# Varying a minibinder against a Lachnellula oxidoreductase

The target, an oxidoreductase from Lachnellula: MTDIKNSNDDPKTLRDDLLESFQVNVIGLVNTVSAFIGLVQQGTAKKVIAISSGMADTDMVNEVFLDIAAPYAISKAGVNMVMAKYNALYSKEGVLFMAICPGSVATSAQNPSTSDGLGALDSERLNDLGAKFASYAPNFKGPASPEESVGDIMRLVYKASLEKGDGGSFVSHLGTKRWF

The starting binder: DDEALVEAIGEALEELIEENDLDDDVVIIEGLFTDDRDRQRIAVFDNDDDELYVVDVDYDDDDADVRRRYYRA

Here is the predicted structure of the unmutated complex.
């Protein structure tokens, strides 16, 4: 993921990262929904989840001055808007669309929401960012397992409904606007 | 090109549902746990069995619509 600050020296790399992130995360989501919406409309669960990121929450970005992974964050804000638009289109047919941040999840080292973006920073920036994250999430205990994260997501989704106003929402795997 | 990709994704999902005798009580989760930003992961969660099935779409330099199918992630 390209840091926007670095783009002052290489605008083509930032442009390519922006376009690729948009292609995979936003256009990919639209293509996927197009492929399965008929299946969902015929089913009984009628729930579609898109994995988003707390990095797409402008309130969080402004609270911690999060200046890394901008192409990714921008694309995930696009995911949030896509889910809101599908809610507007399909809620009359009883289909629940939600954007959910899975929290910090322990996967491979290439996960863009992990410390890999942090590892590219010098020690001064790392200390400053670490202090901001510690203030934002003082109880953070490190990344969850994928199984823990899916469990949290499914418990949230099981309770969610259009009647409760969950359609088109963007929340954490715990149902809040606190992303860690 | 997008029409072909949409069709390939649909075929993979239909095949996954048929091969595993999944019913219509499933939840679709797009974007779950990809290790590679060139990969789009579509998960199908079967409420009856608490099982997760995945389809991956890889966006390679040569072919952005490469289809992949998984049973249990």

All structures and outcomes here were predicted by computer, and none has been tested experimentally.

1. The first variant gave the binder asparagine in place of Asp25, proline in place of Phe33, isoleucine in place of Asp38 and tyrosine in place of Phe45. It ranked about level with the start, which remained the running best. The binder moved, and position 33 traded a patch around the target's Val105 and Pro146 for target Val24. Ile38 removed a negative charge near target Glu20, so gains and losses may have cancelled.

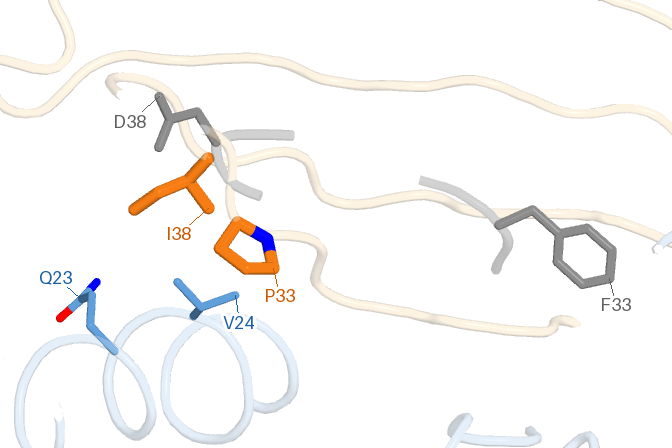
Pro33 and Ile38 near target Gln23 and Val24, with the old binder overlaid on the new pose (old side chains gray, new orange, target residues blue). Throughout, dashed lines are the polar contacts of just the one model drawn; the discussion ignores those that don't recur across predictions.

2. With leucine in place of Asp2, the design ranked far worse. Asp2 had only grazed the target's Ile27 and Asn31, yet the variant could not be docked reliably. Such light contacts do not explain the drop.

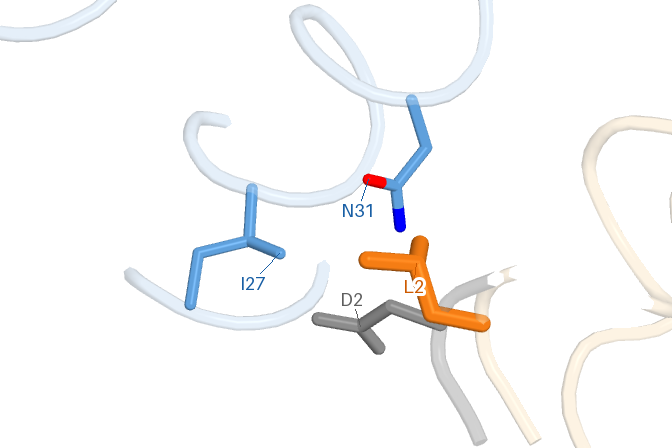
Leucine in place of Asp2, with target Ile27 and Asn31.

3. Asparagine in place of Asp24 and aspartate in place of Arg37 ranked worse. Asn24 kept the backbone hydrogen bond to target Thr44, but position 37 lost its salt bridges to target Asp17 and Glu20. Reversing a charge beside these acids was the likelier cause.

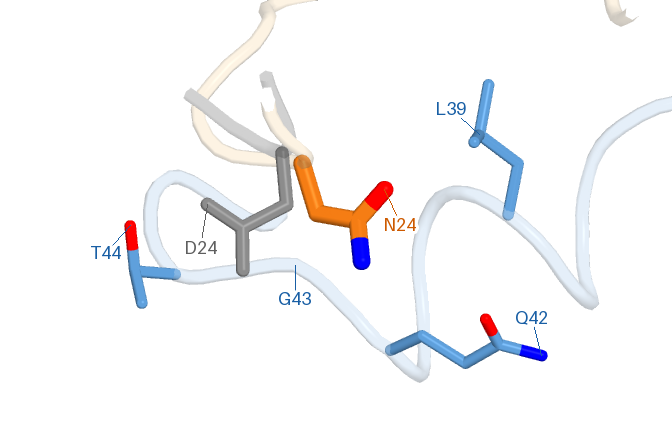
Asparagine in place of Asp24, with target Leu39, Gln42, Gly43 and Thr44.

4. Arginine in place of Asp38 ranked better and became the running best. The aspartate had held a negative charge close to the target's Glu20, whereas arginine lay against that residue and formed a salt bridge. Repulsion had apparently become attraction.

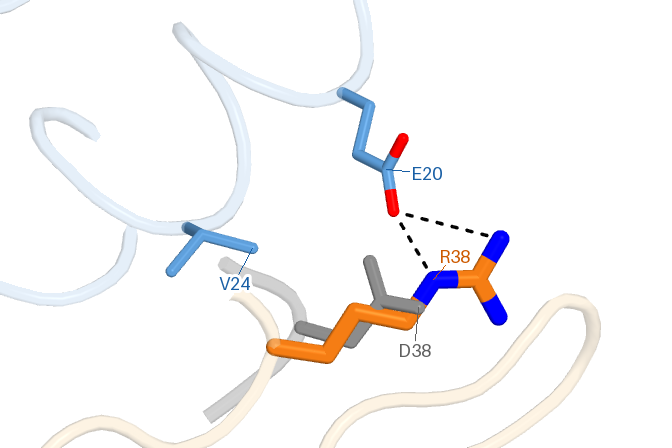
Arginine in place of Asp38, with target Glu20 and Val24.

5. Next came leucine in place of Val6, tryptophan in place of Ile17, arginine in place of Asp23 and lysine in place of Ile28. The variant ranked far worse, with no dependable placement on the target. Ile28 had rested against target Phe36 while its backbone paired with target Lys47 and Ile49. A charge in that greasy spot was one plausible culprit.

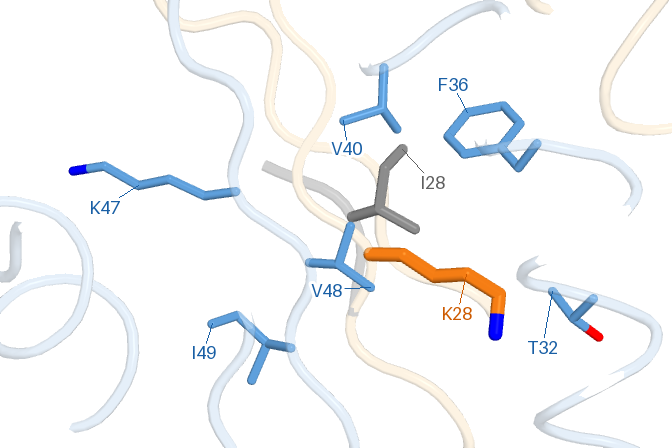
Lysine in place of Ile28, with target Phe36, Lys47 and Ile49.

6. Isoleucine in place of Val6, isoleucine in place of Phe33 and lysine in place of Arg37 ranked better, and all were carried forward. Ile6 kept valine's contacts, and Lys37 retained the salt bridge to target Glu20 but not Asp17. Position 33 left the patch around target Val105 for target Ile51, while binder Ile29 gained target Met154. No one replacement could be credited.

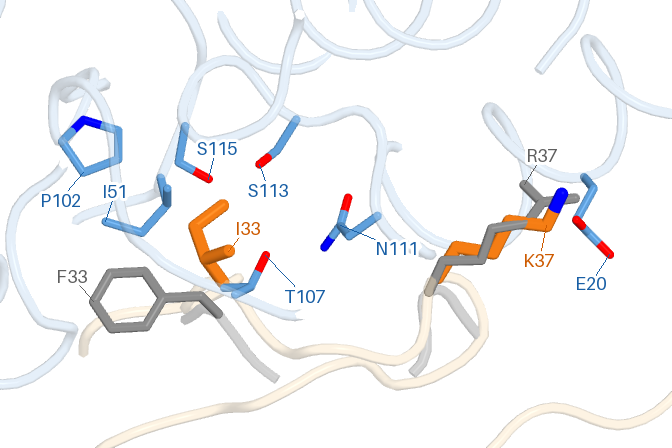
Ile33 and Lys37, with target Glu20, Ile51 and Pro102.

7. The combination of leucine in place of Ile6, glutamine in place of Glu30 and serine in place of Gly31 ranked far worse. The binder shifted, and Leu6 lost the target's Ser34 and Ala35. Position 30 gave up its backbone hydrogen bonds to target Ile49 and Ile51. Ser31 bonded to the backbone of target Val24, but this probably could not repay the broken strand pairing.

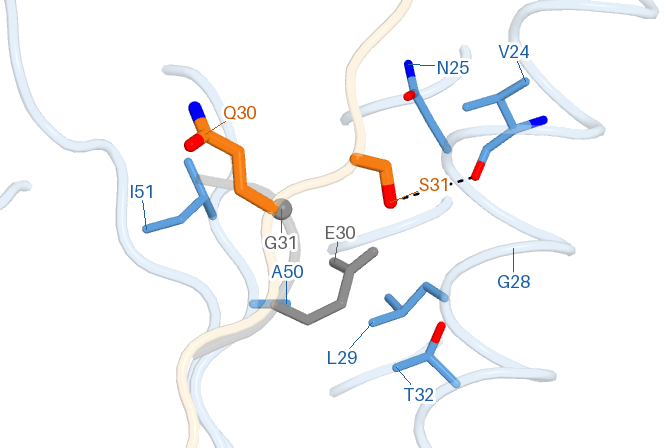
Gln30 and Ser31, with target Val24, Asn25, Thr32 and Ile51.

8. A variant with asparagine in place of Asp24 and phenylalanine in place of Asp25 ranked better, becoming the running best. Asp25 had hardly met the target, but the phenylalanine ring settled against target Val40 and Gly43. The binder repositioned: Asp23 took over the backbone bond to target Thr44, and its helix gained contacts with target Thr32 and Leu39. The first strand appeared to slide by one residue, leaving Val27 and Ile29 to pair with the target. The new hydrophobic contact may have driven this, though Phe25 was never tested alone.

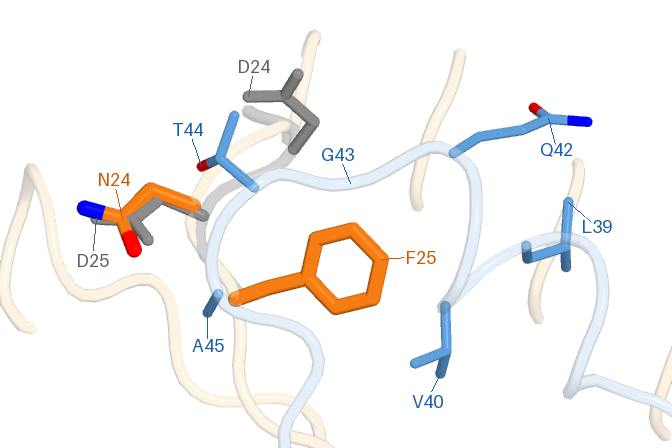
Asn24 and Phe25, with target Val40, Gly43 and Thr44.

9. This variant had methionine in place of both Leu13 and Glu14, tyrosine in place of Asp23 and glutamate in place of Val27. It ranked far worse, and its binding mode was uncertain. Leu13 and Val27 had covered target Phe36, Glu14 had touched target Leu39, and Asp23 had hydrogen-bonded to target Thr44. Burying glutamate beside the aromatic ring was probably costly.

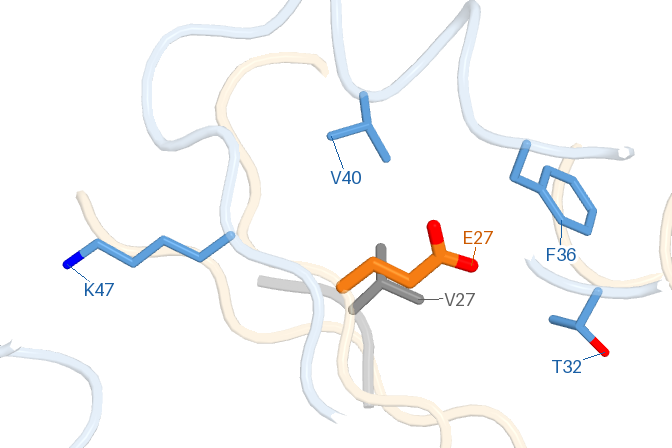
Glutamate in place of Val27, with target Phe36, Val40 and Lys47.

10. Glutamate in place of Asn20, valine in place of Ile29, tyrosine in place of Phe45 and valine in place of Tyr71 together ranked better and were kept. Val29 preserved the strand pairing and the contacts with target Leu29, Thr32 and Phe36, and Tyr45 stayed against target Met154. Binder positions 20 and 71 made no lasting contact. Small gains elsewhere, including a hydrogen bond from binder Gln40 to target Thr32, suggested a subtly improved fit without revealing its source.

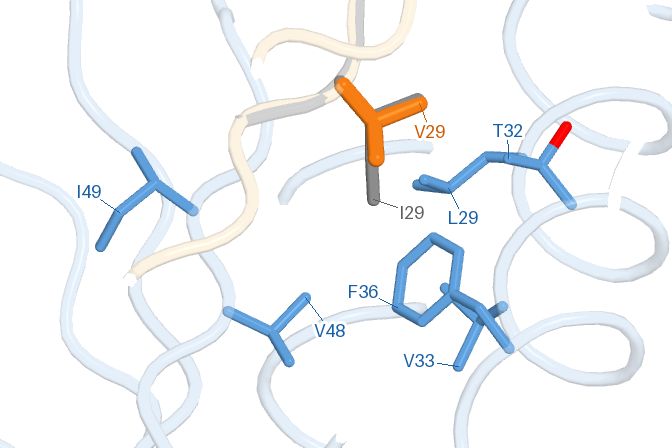
Valine in place of Ile29, with target Leu29, Thr32 and Phe36.

11. With glutamate in place of Leu13 and valine in place of Ile33, the binder ranked far worse. Val33 kept isoleucine's contacts with target Glu20 and Val24. Glu13, however, set a carboxylate against the target's hydrophobic Phe36 and Leu39, and binder Ile6 and Glu14 each lost contact with part of that helix. The charge seemed the likelier problem.

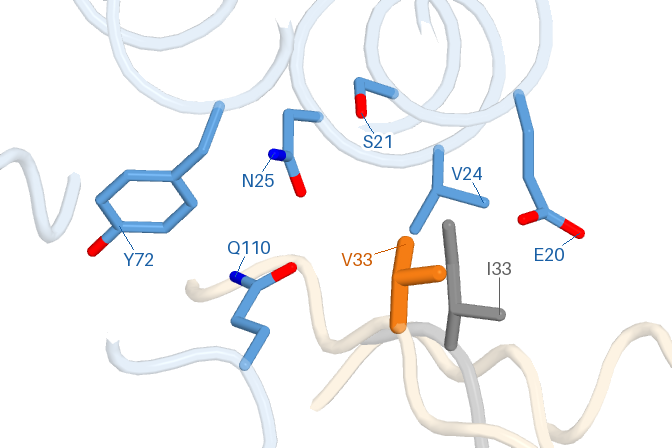
Valine in place of Ile33, with target Glu20 and Val24.

12. Glutamate in place of Asp2 and valine in place of Ile17 ranked worse. The longer acid hydrogen-bonded to target Gln23 instead of Asn31, while the shorter valine scarcely reached target Leu39. Binder Phe25 and Arg38 also lost some packing, suggesting that side-chain length mattered even when the chemistry was conserved.

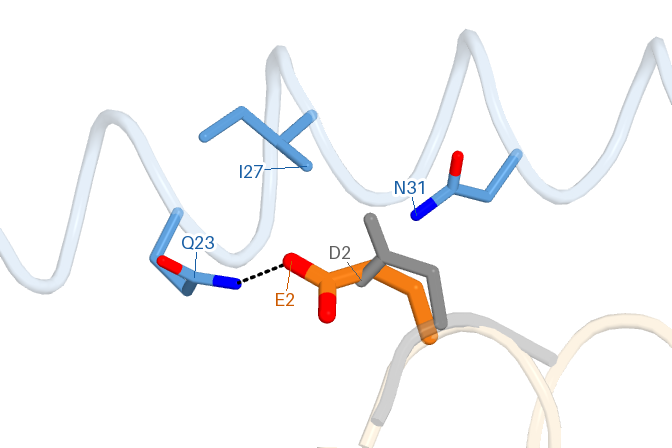
Glutamate in place of Asp2, with target Gln23, Ile27 and Asn31.

13. Threonine in place of Ile9 left the ranking essentially unchanged and was not adopted. It kept target Ala35 but no longer reached target Thr32, a contact that was apparently dispensable.

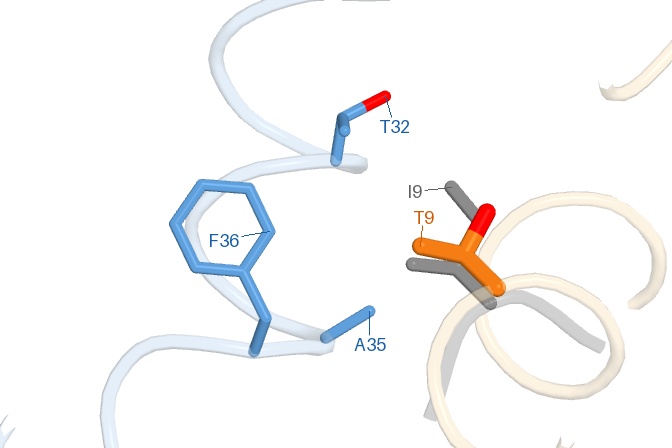
Threonine in place of Ile9, with target Thr32, Ala35 and Phe36.

14. Leucine in place of Ile6, threonine in place of Glu30, isoleucine in place of Leu32 and histidine in place of Ile42 ranked far worse. No trustworthy complex emerged. Ile6 had contacted target Asn31 and Ala35, Glu30 target Ile51, and Ile42 target Thr32. Leu6 had again accompanied a steep fall, but never alone, so it remained only a suspect.

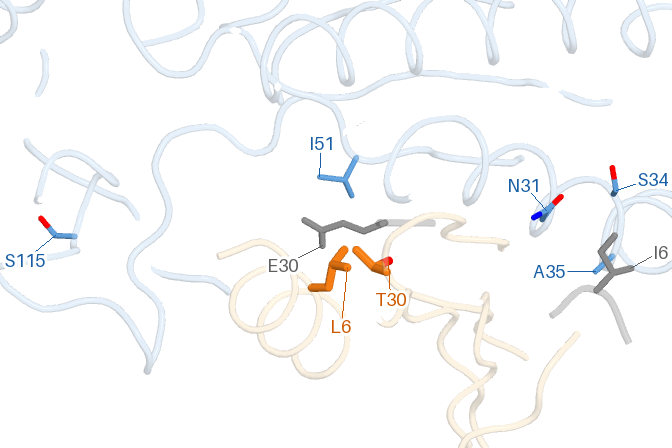
Thr30 and Leu6, with target Asn31, Ala35 and Ile51.

15. Valine in place of Ile28 ranked much the same, and the running best stood. Both side chains lay against target Ile49 and Ile51, so the smaller branched residue seemed sufficient.

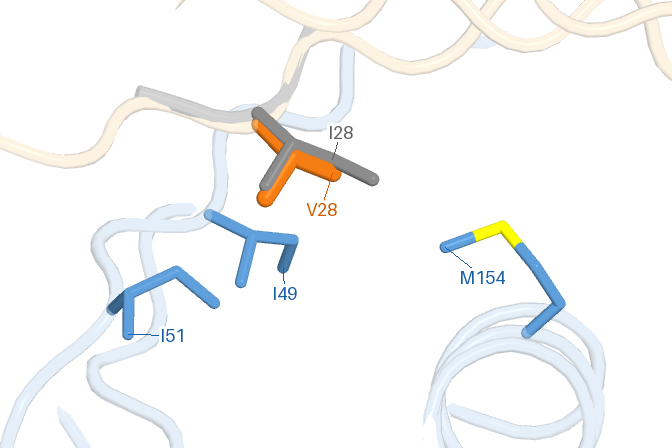
Valine in place of Ile28, with target Ile49, Ile51 and Met154.

16. The binder then received alanine in place of Leu5, threonine in place of Asp23, tyrosine in place of Val27 and isoleucine in place of Leu32. It ranked worse. Tyr27 kept the strand pairing and reached target Val40 and Val48, but binder Phe25 lost Val40, perhaps crowded out. Thr23 retained only part of the bonding to target Thr44, while positions 5 and 32 had little contact to lose.

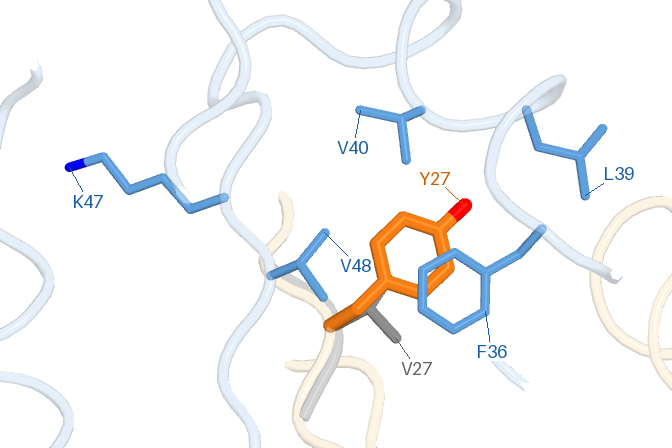
Tyrosine in place of Val27, with target Phe36, Val40 and Val48.

17. Aspartate in place of Arg38 ranked worse. It still touched target Glu20 and Val24, but lost target Gln23 and exchanged the salt bridge for neighbouring negative charges. This mirrored variant 4, supporting a preference for positive charge here.

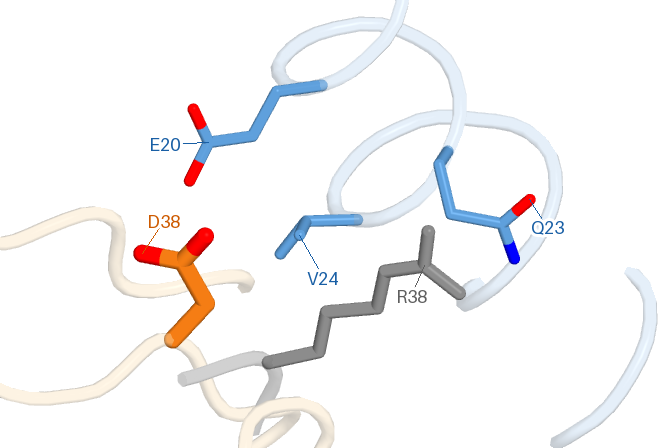
Aspartate in place of Arg38, with target Glu20, Gln23 and Val24.

The best design overall was variant 10, which included the replacements from variants 4, 6 and 8. It ranked far better than the start, and its interface was predicted with confidence.

Its sequence: DDEALIEAIGEALEELIEEEDLDNFVVIVEGLITDDKRRQRIAVYDNDDDELYVVDVDYDDDDADVRRRYVRA

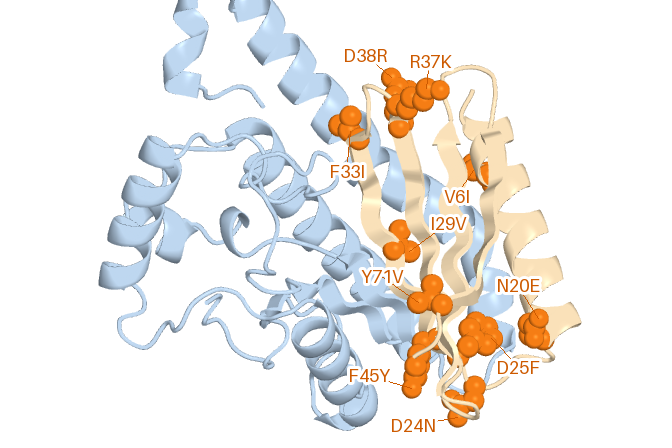
The final complex, with the target pale blue, the binder pale orange and side chains that differ from the start as orange spheres.

For this target, the predictions favor a binder strand that pairs with target Lys47, Ile49 and Ile51, here through the backbones of Val27 and Val29. Compact hydrophobic side chains suit binder positions 27 to 29, with isoleucine or valine serving at 28. Binder Leu13 and Val27 cover target Phe36, Ile17 reaches target Leu39, and Phe25 meets target Val40. Around this core, the favored design hydrogen-bonds through Asp23 to target Thr44 and through Asp2 to target Asn31. The clearest single preference is arginine at binder position 38, facing target Glu20.

The predictions argue against aspartate at binder position 38 and leucine at position 2. More tentatively, since these replacements came in groups, they disfavor charges against target Phe36, an acid at binder position 37, leucine at 6, a bulky ring at 27 and anything that breaks the strand pairing.